Antibody Fv mutants against a thioredoxin family protein

The target is a thioredoxin family protein from Rhodospirillales: MRRLAIILALLPCLAAQAAWADELVMFERSGCSWCERWHREVGQAYPNSSESAQAPLRVVSLDRARPGDLKNLGPIRFTPTFVVIACGQEKGRITGYPGAMHFWGLLDSLLERPAAC

Starting Fv, numbered sequentially along each chain: VH: DVQLQESGPSLVKPSQTLSLTCSVTGDSRSSHSWSWIRKFPGNRLEYMGYVHHSGSTNYNPSLKSRISITRDTSKNQYYLDLNSVTTEDTATYYCANLFRFYWGQGTLVTVSA VL: DIVLTQSPATLSVTPGNSVSLSCRASQSVSNFLHWYQQKSHESPRLLIKAVSTRASGIPSRFSGSGSGTDFTLSINSVETEDFGMYFCQQNGLDSVTFGGGTKLEIK

Here is the predicted structure of the unmutated complex.
Amino acid sequence: MRRLAIILALLPCLAAQAAWADELVMFERSGCSWCERWHREVGQAYPNSSESAQAPLRVVSLDRARPGDLKNLGPIRFTPTFVVIACGQEKGRITGYPGAMHFWGLLDSLLERPAAC
Amino acid sequence: DVQLQESGPSLVKPSQTLSLTCSVTGDSRSSHSWSWIRKFPGNRLEYMGYVHHSGSTNYNPSLKSRISITRDTSKNQYYLDLNSVTTEDTATYYCANLFRFYWGQGTLVTVSA
Amino acid sequence: DIVLTQSPATLSVTPGNSVSLSCRASQSVSNFLHWYQQKSHESPRLLIKAVSTRASGIPSRFSGSGSGTDFTLSINSVETEDFGMYFCQQNGLDSVTFGGGTKLEIK
Repeated sequence: MRRLAIILALLPCLAAQAAWADELVMFERSGCSWCERWHREVGQAYPNSSESAQAPLRVVSLDRARPGDLKNLGPIRFTPTFVVIACGQEKGRITGYPGAMHFWGLLDSLLERPAAC
Repeated sequence: DVQLQESGPSLVKPSQTLSLTCSVTGDSRSSHSWSWIRKFPGNRLEYMGYVHHSGSTNYNPSLKSRISITRDTSKNQYYLDLNSVTTEDTATYYCANLFRFYWGQGTLVTVSA
Repeated sequence: DIVLTQSPATLSVTPGNSVSLSCRASQSVSNFLHWYQQKSHESPRLLIKAVSTRASGIPSRFSGSGSGTDFTLSINSVETEDFGMYFCQQNGLDSVTFGGGTKLEIK
């Protein structure tokens, strides 16, 4: 009598939560007036925010080749575009700059989302 | 749940500074923007301004010369200062989050000699 | 700044009837248009956010619609608890304004 027993060991993923901060990637381009407005209205305050402690800012220019660690993101068609990355994966994005009040609110909502990892 | 409570004087004399405090409890993620809104007699609502946790602010242009909104993040408290008040500043004052739509109970402030 | 004009200023209605409240913006506010109810001695209560999304716990007799500069709050089969003030509010780009309000009262 044949009995094939396949035991699948499910290991809980316990290791990911402390190893990686979220990252806020801002994609911009030369001559982007909405990017300049963001820098003036939000960017100067961002280093002192609790949001930045969770997701440090990284500015990436679309005028240059995309960094290798960001090649797996989908297309970036508008500037500014903000992408929240957790564990190397896009957690969400904000396309354009909707003014400071909405930007902070949208970012807080993205940062509250659980990481995919 | 998030709760907002306004506190401060109910009576202020003309030419003085109106100072109010918004205390926020139940919000473990204290990274939001907090706004002040007032309701005049006759039920007109006016946005006054906001402050973000980082200290970034936005003010209603009609008040910009008289208003200051600040915060103490260690106490999770947000402050309104309105300088040089007149009887026209008599209103019920609310603190609120206009993105998540939390509102305080409101506090009536009367400006009277 | 963006002006929100609400009409009518007062709306008298018999309970059970349906009403529509108008909010007109002086320029486009995209979808950053919200509706509140405020009863005497209470804080504003969110009814509708982003033009048409009902807030949690709001009865289905409340609905929002509109686009561009013209927005409508509809109340089907008004109940006695619905009487009070109604405000529209916009919070687009560095601007927050409220409409002048519509008072809903018993006919």

All structures and binding effects described here are computed, not measured.

1. Light-chain Phe32Leu changes a CDR-L1 residue that rests against target His102. Once it is introduced, the predicted interaction persists essentially unaltered. Leucine still meets His102, suggesting that this contact does not need an aromatic ring. The starting design remains the template, the best design so far.

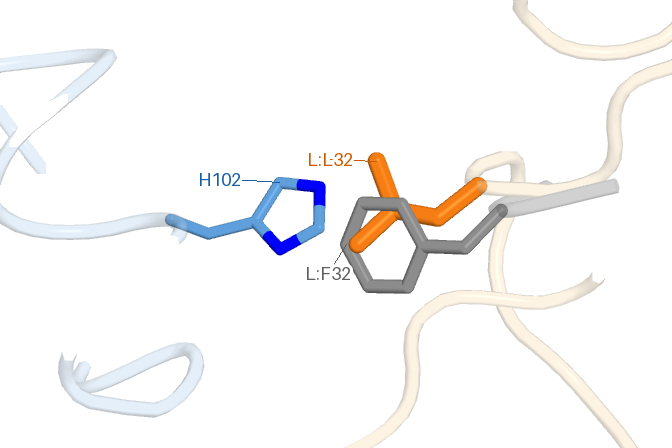
Light-chain Phe32Leu beside target His102, with the old side chain gray, the new one orange and target residues blue. Here and below, any dashes link polar atoms that lie close in one sampled model; the description keeps to bonds found in a majority of the models.

2. Scored heavy-chain Tyr50Leu, in CDR-H2, where tyrosine lies against target Met101. Predicted verdict: loss. The mutant cannot be placed on the target with confidence, so its contacts are unknown. Methionine often packs well against aromatic rings, which leucine may be unable to imitate. Tyr50 stays.

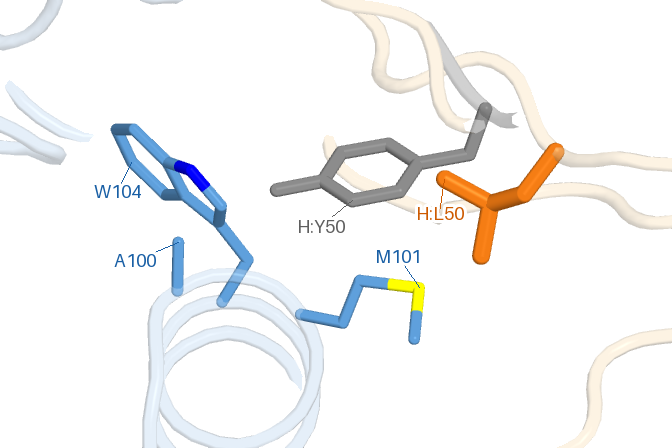
Heavy-chain Tyr50Leu with target Ala100, Met101 and Trp104.

3. Heavy-chain Leu98Ile alters a CDR-H3 residue that grazes target Met101. Introduced into the template, it produces a loss in predicted binding. Isoleucine makes no stable target contact, and heavy-chain Ser54 leaves target Ala45 and Ser49, although heavy-chain Phe99 now reaches Met101. Branching nearer the backbone may disturb the loop. Leu98 is retained.

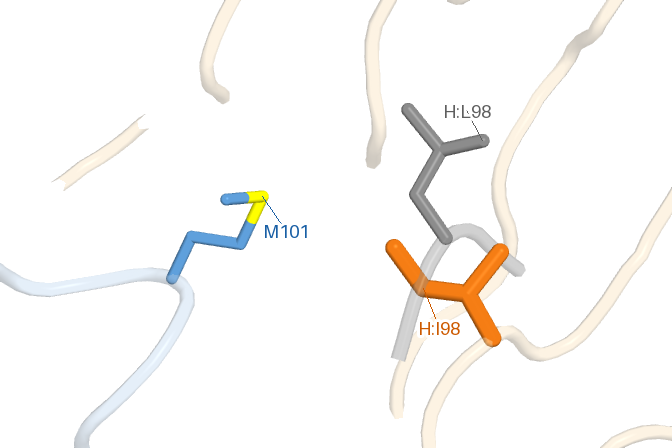
Heavy-chain Leu98Ile with target Met101.

4. Heavy-chain Phe99Val shrinks the CDR-H3 side chain covering target His102, Gly105 and Leu106. As a result, predicted affinity holds. Valine touches Met101 instead, and heavy-chain His32 gains a hydrogen bond to target Glu51, which may together offset the lost packing. The template is unchanged.

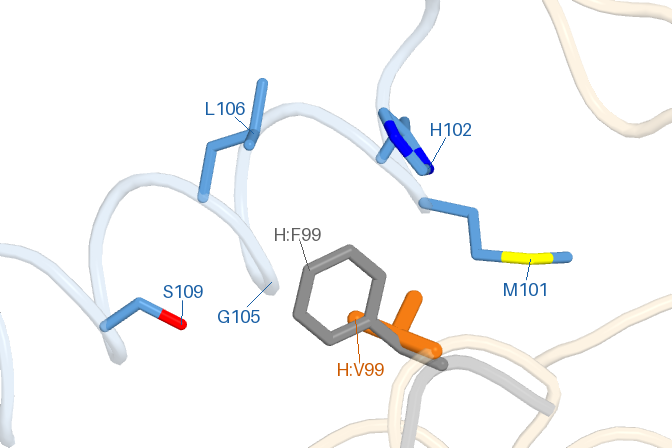
Heavy-chain Phe99Val with target Met101, His102, Gly105, Leu106 and Ser109.

5. Heavy-chain Ser33Thr adds a methyl group to a CDR-H1 residue that just brushes target Trp104. Its predicted effect on binding is favorable. Threonine lightly touches both Met101 and Trp104, while heavy-chain Ser54 loses target Ala45. The methyl may fill a little space beside these nonpolar side chains, though such faint contacts are only a partial explanation. This mutant becomes the template.

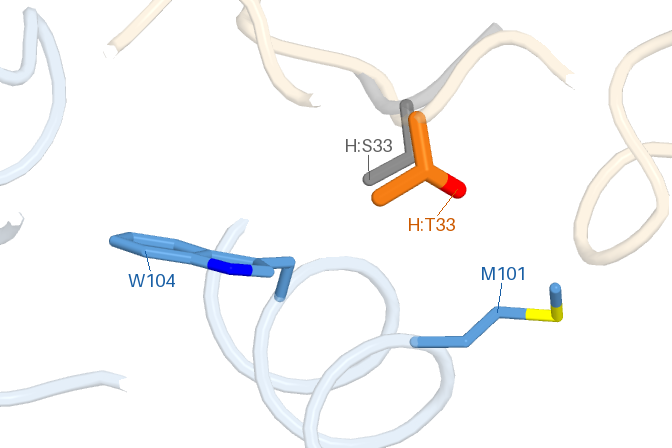
Heavy-chain Ser33Thr with target Met101 and Trp104.

6. Heavy-chain Tyr50Met puts a flexible chain in place of the ring against target Met101. Computed call: worse. Met50 keeps that contact, but the binder shifts. Despite new contacts elsewhere, heavy-chain Leu98 loses the packing on Met101 it has in this template, and heavy-chain Arg100 loses its salt bridge to target Glu112. The flat ring probably helps set the binding orientation. Tyr50 stays.

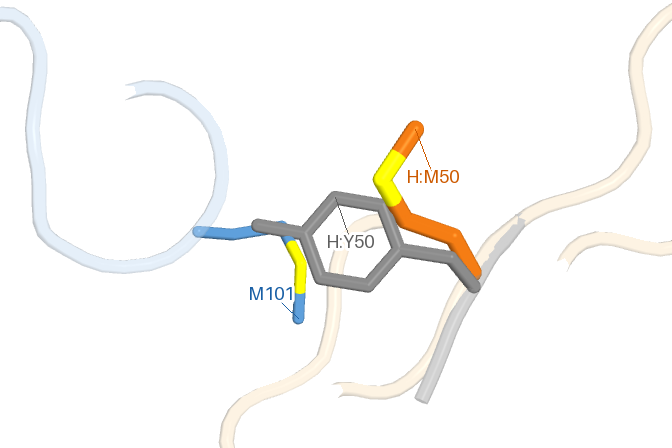
Heavy-chain Tyr50Met at target Met101, with the old binder laid onto the new pose.

7. Light-chain Phe32Tyr adds a hydroxyl to a ring that now contacts target Pro98 and His102. Once it is introduced, the modelled interaction stays about as strong. Tyrosine keeps His102 but not Pro98, and forms no hydrogen bond to the target. As with leucine, covering His102 seems sufficient. Phe32 remains.

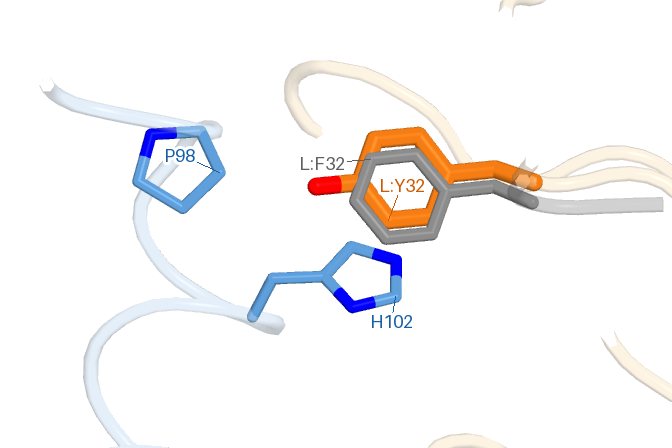
Light-chain Phe32Tyr with target Pro98 and His102.

8. Scored heavy-chain His53Asn, in CDR-H2, where histidine sits against target Ser49 and Ser50 and hydrogen-bonds to Ser50 and Glu51. Predicted verdict: gain. Asparagine keeps both bonds and adds one to the Ser50 backbone. Heavy-chain Ser54 regains target Ala45, and light-chain Val96 meets Met101. The compact amide, both donor and acceptor, likely fits this polar patch better. Asn53 joins Thr33 in the template.

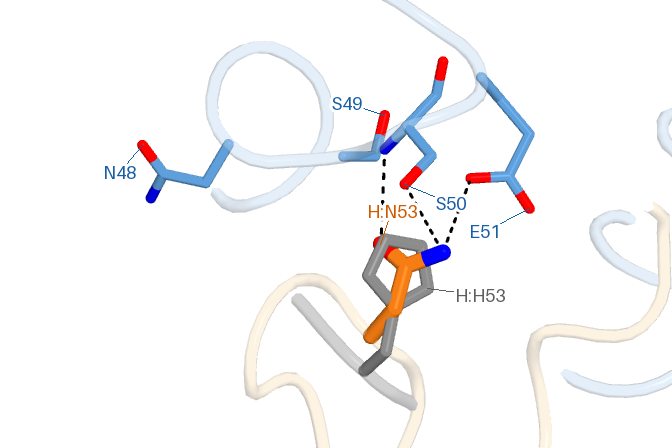
Heavy-chain His53Asn with target Asn48, Ser49, Ser50 and Glu51.

9. Heavy-chain Tyr50Ile sets a branched aliphatic residue where the ring meets target Met101. Introduced into the template, it produces a large loss in predicted binding. Isoleucine still touches Met101, but the binder moves. Heavy-chain His32 picks up target Asp108, while Asn53 loses its bonds to Glu51 and the Ser50 backbone. With leucine and methionine also unfavorable, hydrophobicity alone appears insufficient here. Tyr50 is kept.

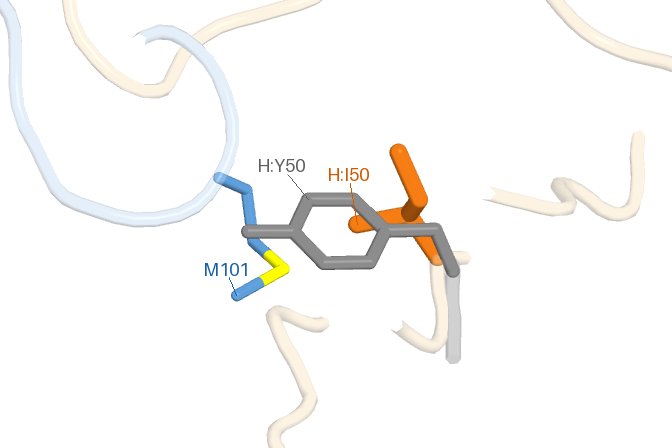
Heavy-chain Tyr50Ile at target Met101, with the old binder laid onto the new pose.

10. Heavy-chain His52Thr replaces a CDR-H2 imidazole that hydrogen-bonds to target Glu51 and leans on Trp104. As a result, predicted affinity decreases sharply. No reliable complex emerges. Threonine is plausibly too short to serve both the carboxylate and the indole as histidine does. His52 stays.

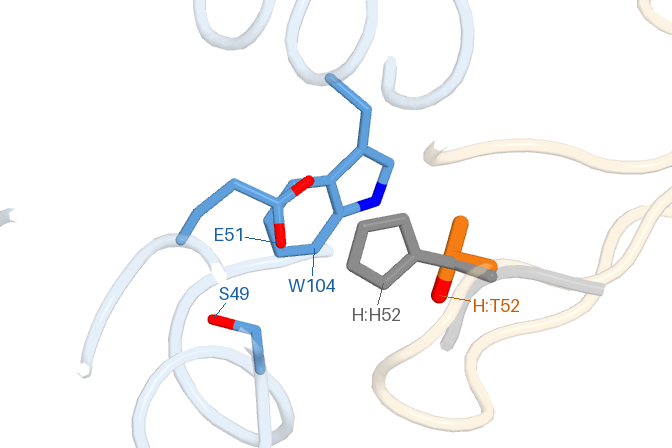
Heavy-chain His52Thr with target Ser49, Glu51 and Trp104, the mutant laid onto the template's pose.

11. Heavy-chain Phe99Trp enlarges the ring over target His102, Gly105 and Leu106. Its predicted effect on binding is unfavorable. Tryptophan keeps all three contacts and hydrogen-bonds to the Gly105 backbone. However, light-chain Leu93 leaves target Pro98, and light-chain Asp94 trades its hold on Ala100 for a salt bridge with Arg37. Since valine is tolerated, the extra bulk may be unsettling the neighboring light chain. Phe99 remains.

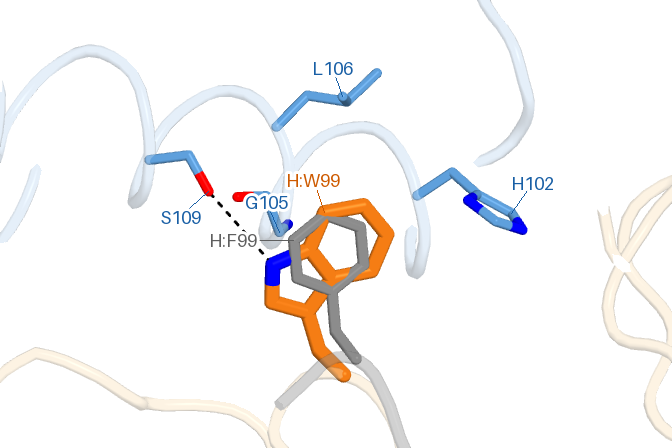
Heavy-chain Phe99Trp with target His102, Gly105, Leu106 and Ser109.

12. Heavy-chain Ser56Leu lengthens a CDR-H2 residue that only skims target Glu41 and Ala45. Computed call: no real difference. Leucine packs against Ala45 and Trp104, but the benefit may be cancelled by the loss of a polar group near Glu41. The template keeps Ser56.

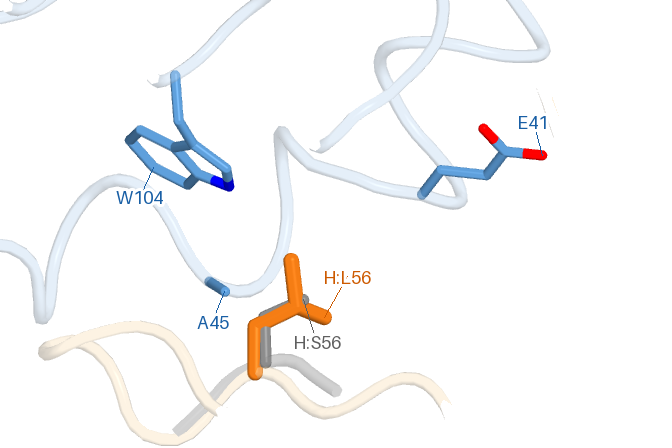
Heavy-chain Ser56Leu with target Glu41, Ala45 and Trp104.

13. Light-chain Leu93Trp changes the CDR-L3 residue resting on target Pro98. Once it is introduced, the predicted interaction weakens greatly. Tryptophan still contacts Pro98, but light-chain Asn91 loses a hydrogen bond to target His102, and heavy-chain Asn53 loses those to Glu51 and the Ser50 backbone. Effects on both chains suggest that the indole is too large to seat without straining the interface. Leu93 is retained.

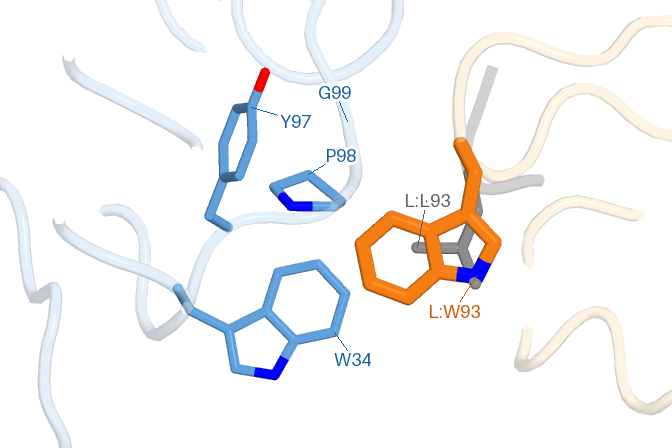
Light-chain Leu93Trp with target Trp34, Tyr97, Pro98 and Gly99.

14. Scored light-chain Leu33Phe, at a CDR-L1 position with no persistent target contact. Predicted verdict: gain. Phenylalanine makes no steady contact either, while light-chain Asn91 loses its hydrogen bonds to target His102 and light-chain Val96 leaves Met101. The contacts do not explain the improvement; altered packing beneath the loop is one possibility. Phe33 enters the template.

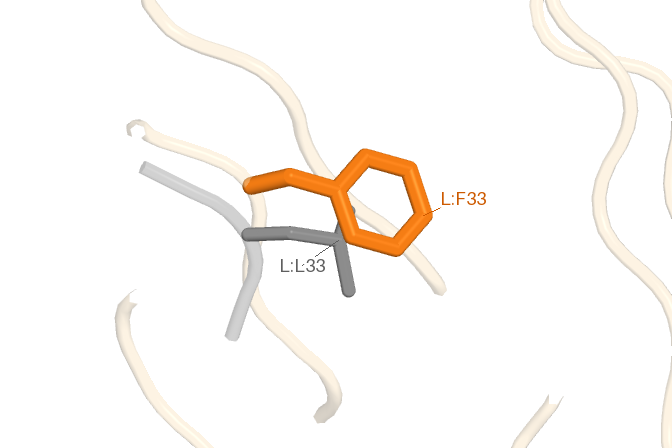
Light-chain Leu33Phe, with no target residue close enough to be drawn.

15. Light-chain Asn91Leu removes a CDR-L3 amide that now simply packs against target His102. Introduced into the template, it produces a large loss in predicted binding. Leucine only grazes Met101 and His102. Some contacts form elsewhere, but heavy-chain Leu98 loses Met101, and light-chain Phe32 and Asp94 lose target Pro98 and Ala100, respectively. The template already lacks the His102 hydrogen bonds, so asparagine's shape or its support of the loop may be what matters. Asn91 stays.

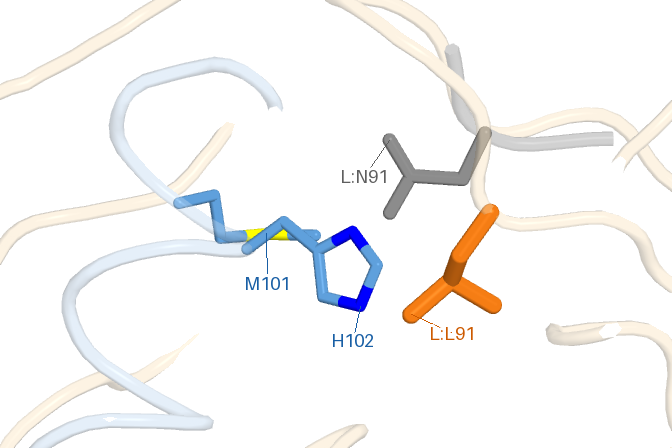
Light-chain Asn91Leu with target Met101 and His102.

16. Heavy-chain Ser54Leu enlarges a CDR-H2 residue nestled against target Ala45, Asn48 and Ser49. As a result, predicted affinity decreases. Leucine keeps Ser49 and reaches Trp104, but gives up Ala45 and Asn48. Heavy-chain Ser31 gains a hydrogen bond to target Glu51, while heavy-chain His32 and His52 lose their interactions with it. A bulky nonpolar group probably crowds this largely polar corner. Ser54 is kept.

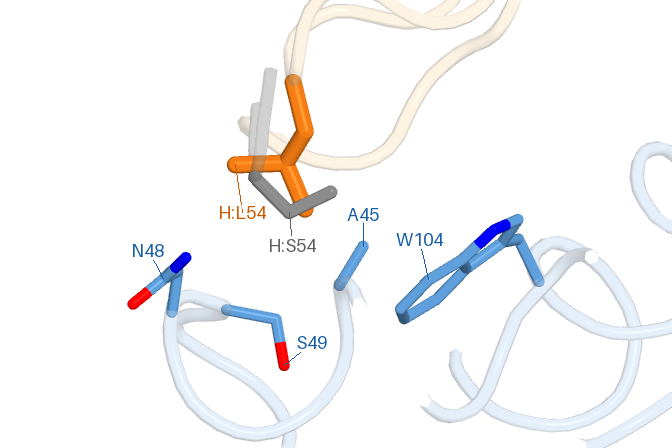
Heavy-chain Ser54Leu with target Ala45, Asn48, Ser49 and Trp104.

The best design carries heavy-chain Ser33Thr + His53Asn and light-chain Leu33Phe. It has a confidently modelled interface and is predicted to bind far better than the starting Fv.

Final sequence: VH: DVQLQESGPSLVKPSQTLSLTCSVTGDSRSSHTWSWIRKFPGNRLEYMGYVHNSGSTNYNPSLKSRISITRDTSKNQYYLDLNSVTTEDTATYYCANLFRFYWGQGTLVTVSA VL: DIVLTQSPATLSVTPGNSVSLSCRASQSVSNFFHWYQQKSHESPRLLIKAVSTRASGIPSRFSGSGSGTDFTLSINSVETEDFGMYFCQQNGLDSVTFGGGTKLEIK

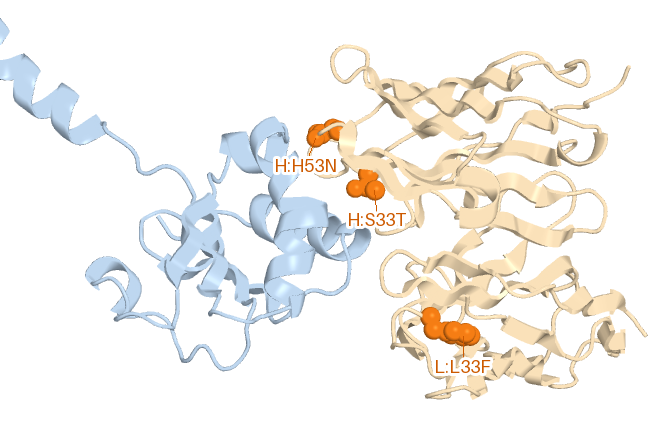
The whole final complex, with the target pale blue, the binder pale orange and side chains that differ from the start as orange spheres.

Against this target, the predictions favor close, modestly sized contacts around Met101, His102 and Trp104. On the heavy chain, they favor aromatic Tyr50 and Leu98 against Met101, small Thr33 nearby, and His52 linking Trp104 with Glu51. The polar patch from target Asn48 to Glu51 suits compact polar residues, heavy-chain Asn53 and Ser54. On the light chain, they favor Asn91 against His102, Leu93 against target Trp34 and Pro98, and Phe33 away from the interface.

Light-chain position 32 accepts leucine, phenylalanine or tyrosine, heavy-chain position 99 accepts valine or phenylalanine, and heavy-chain position 56 accepts serine or leucine. The final model also has heavy-chain Arg100 in a salt bridge with target Glu112 and light-chain Asp94 bonded to the backbone of Ala100 and Met101, though neither binder position is tested by mutation.

The predictions disfavor aliphatic replacements for heavy-chain Tyr50, threonine for His52, isoleucine for Leu98, leucine at heavy-chain 54 or light-chain 91, and tryptophan at heavy-chain 99 or light-chain 93. A new contact is of little predicted value when it displaces established ones.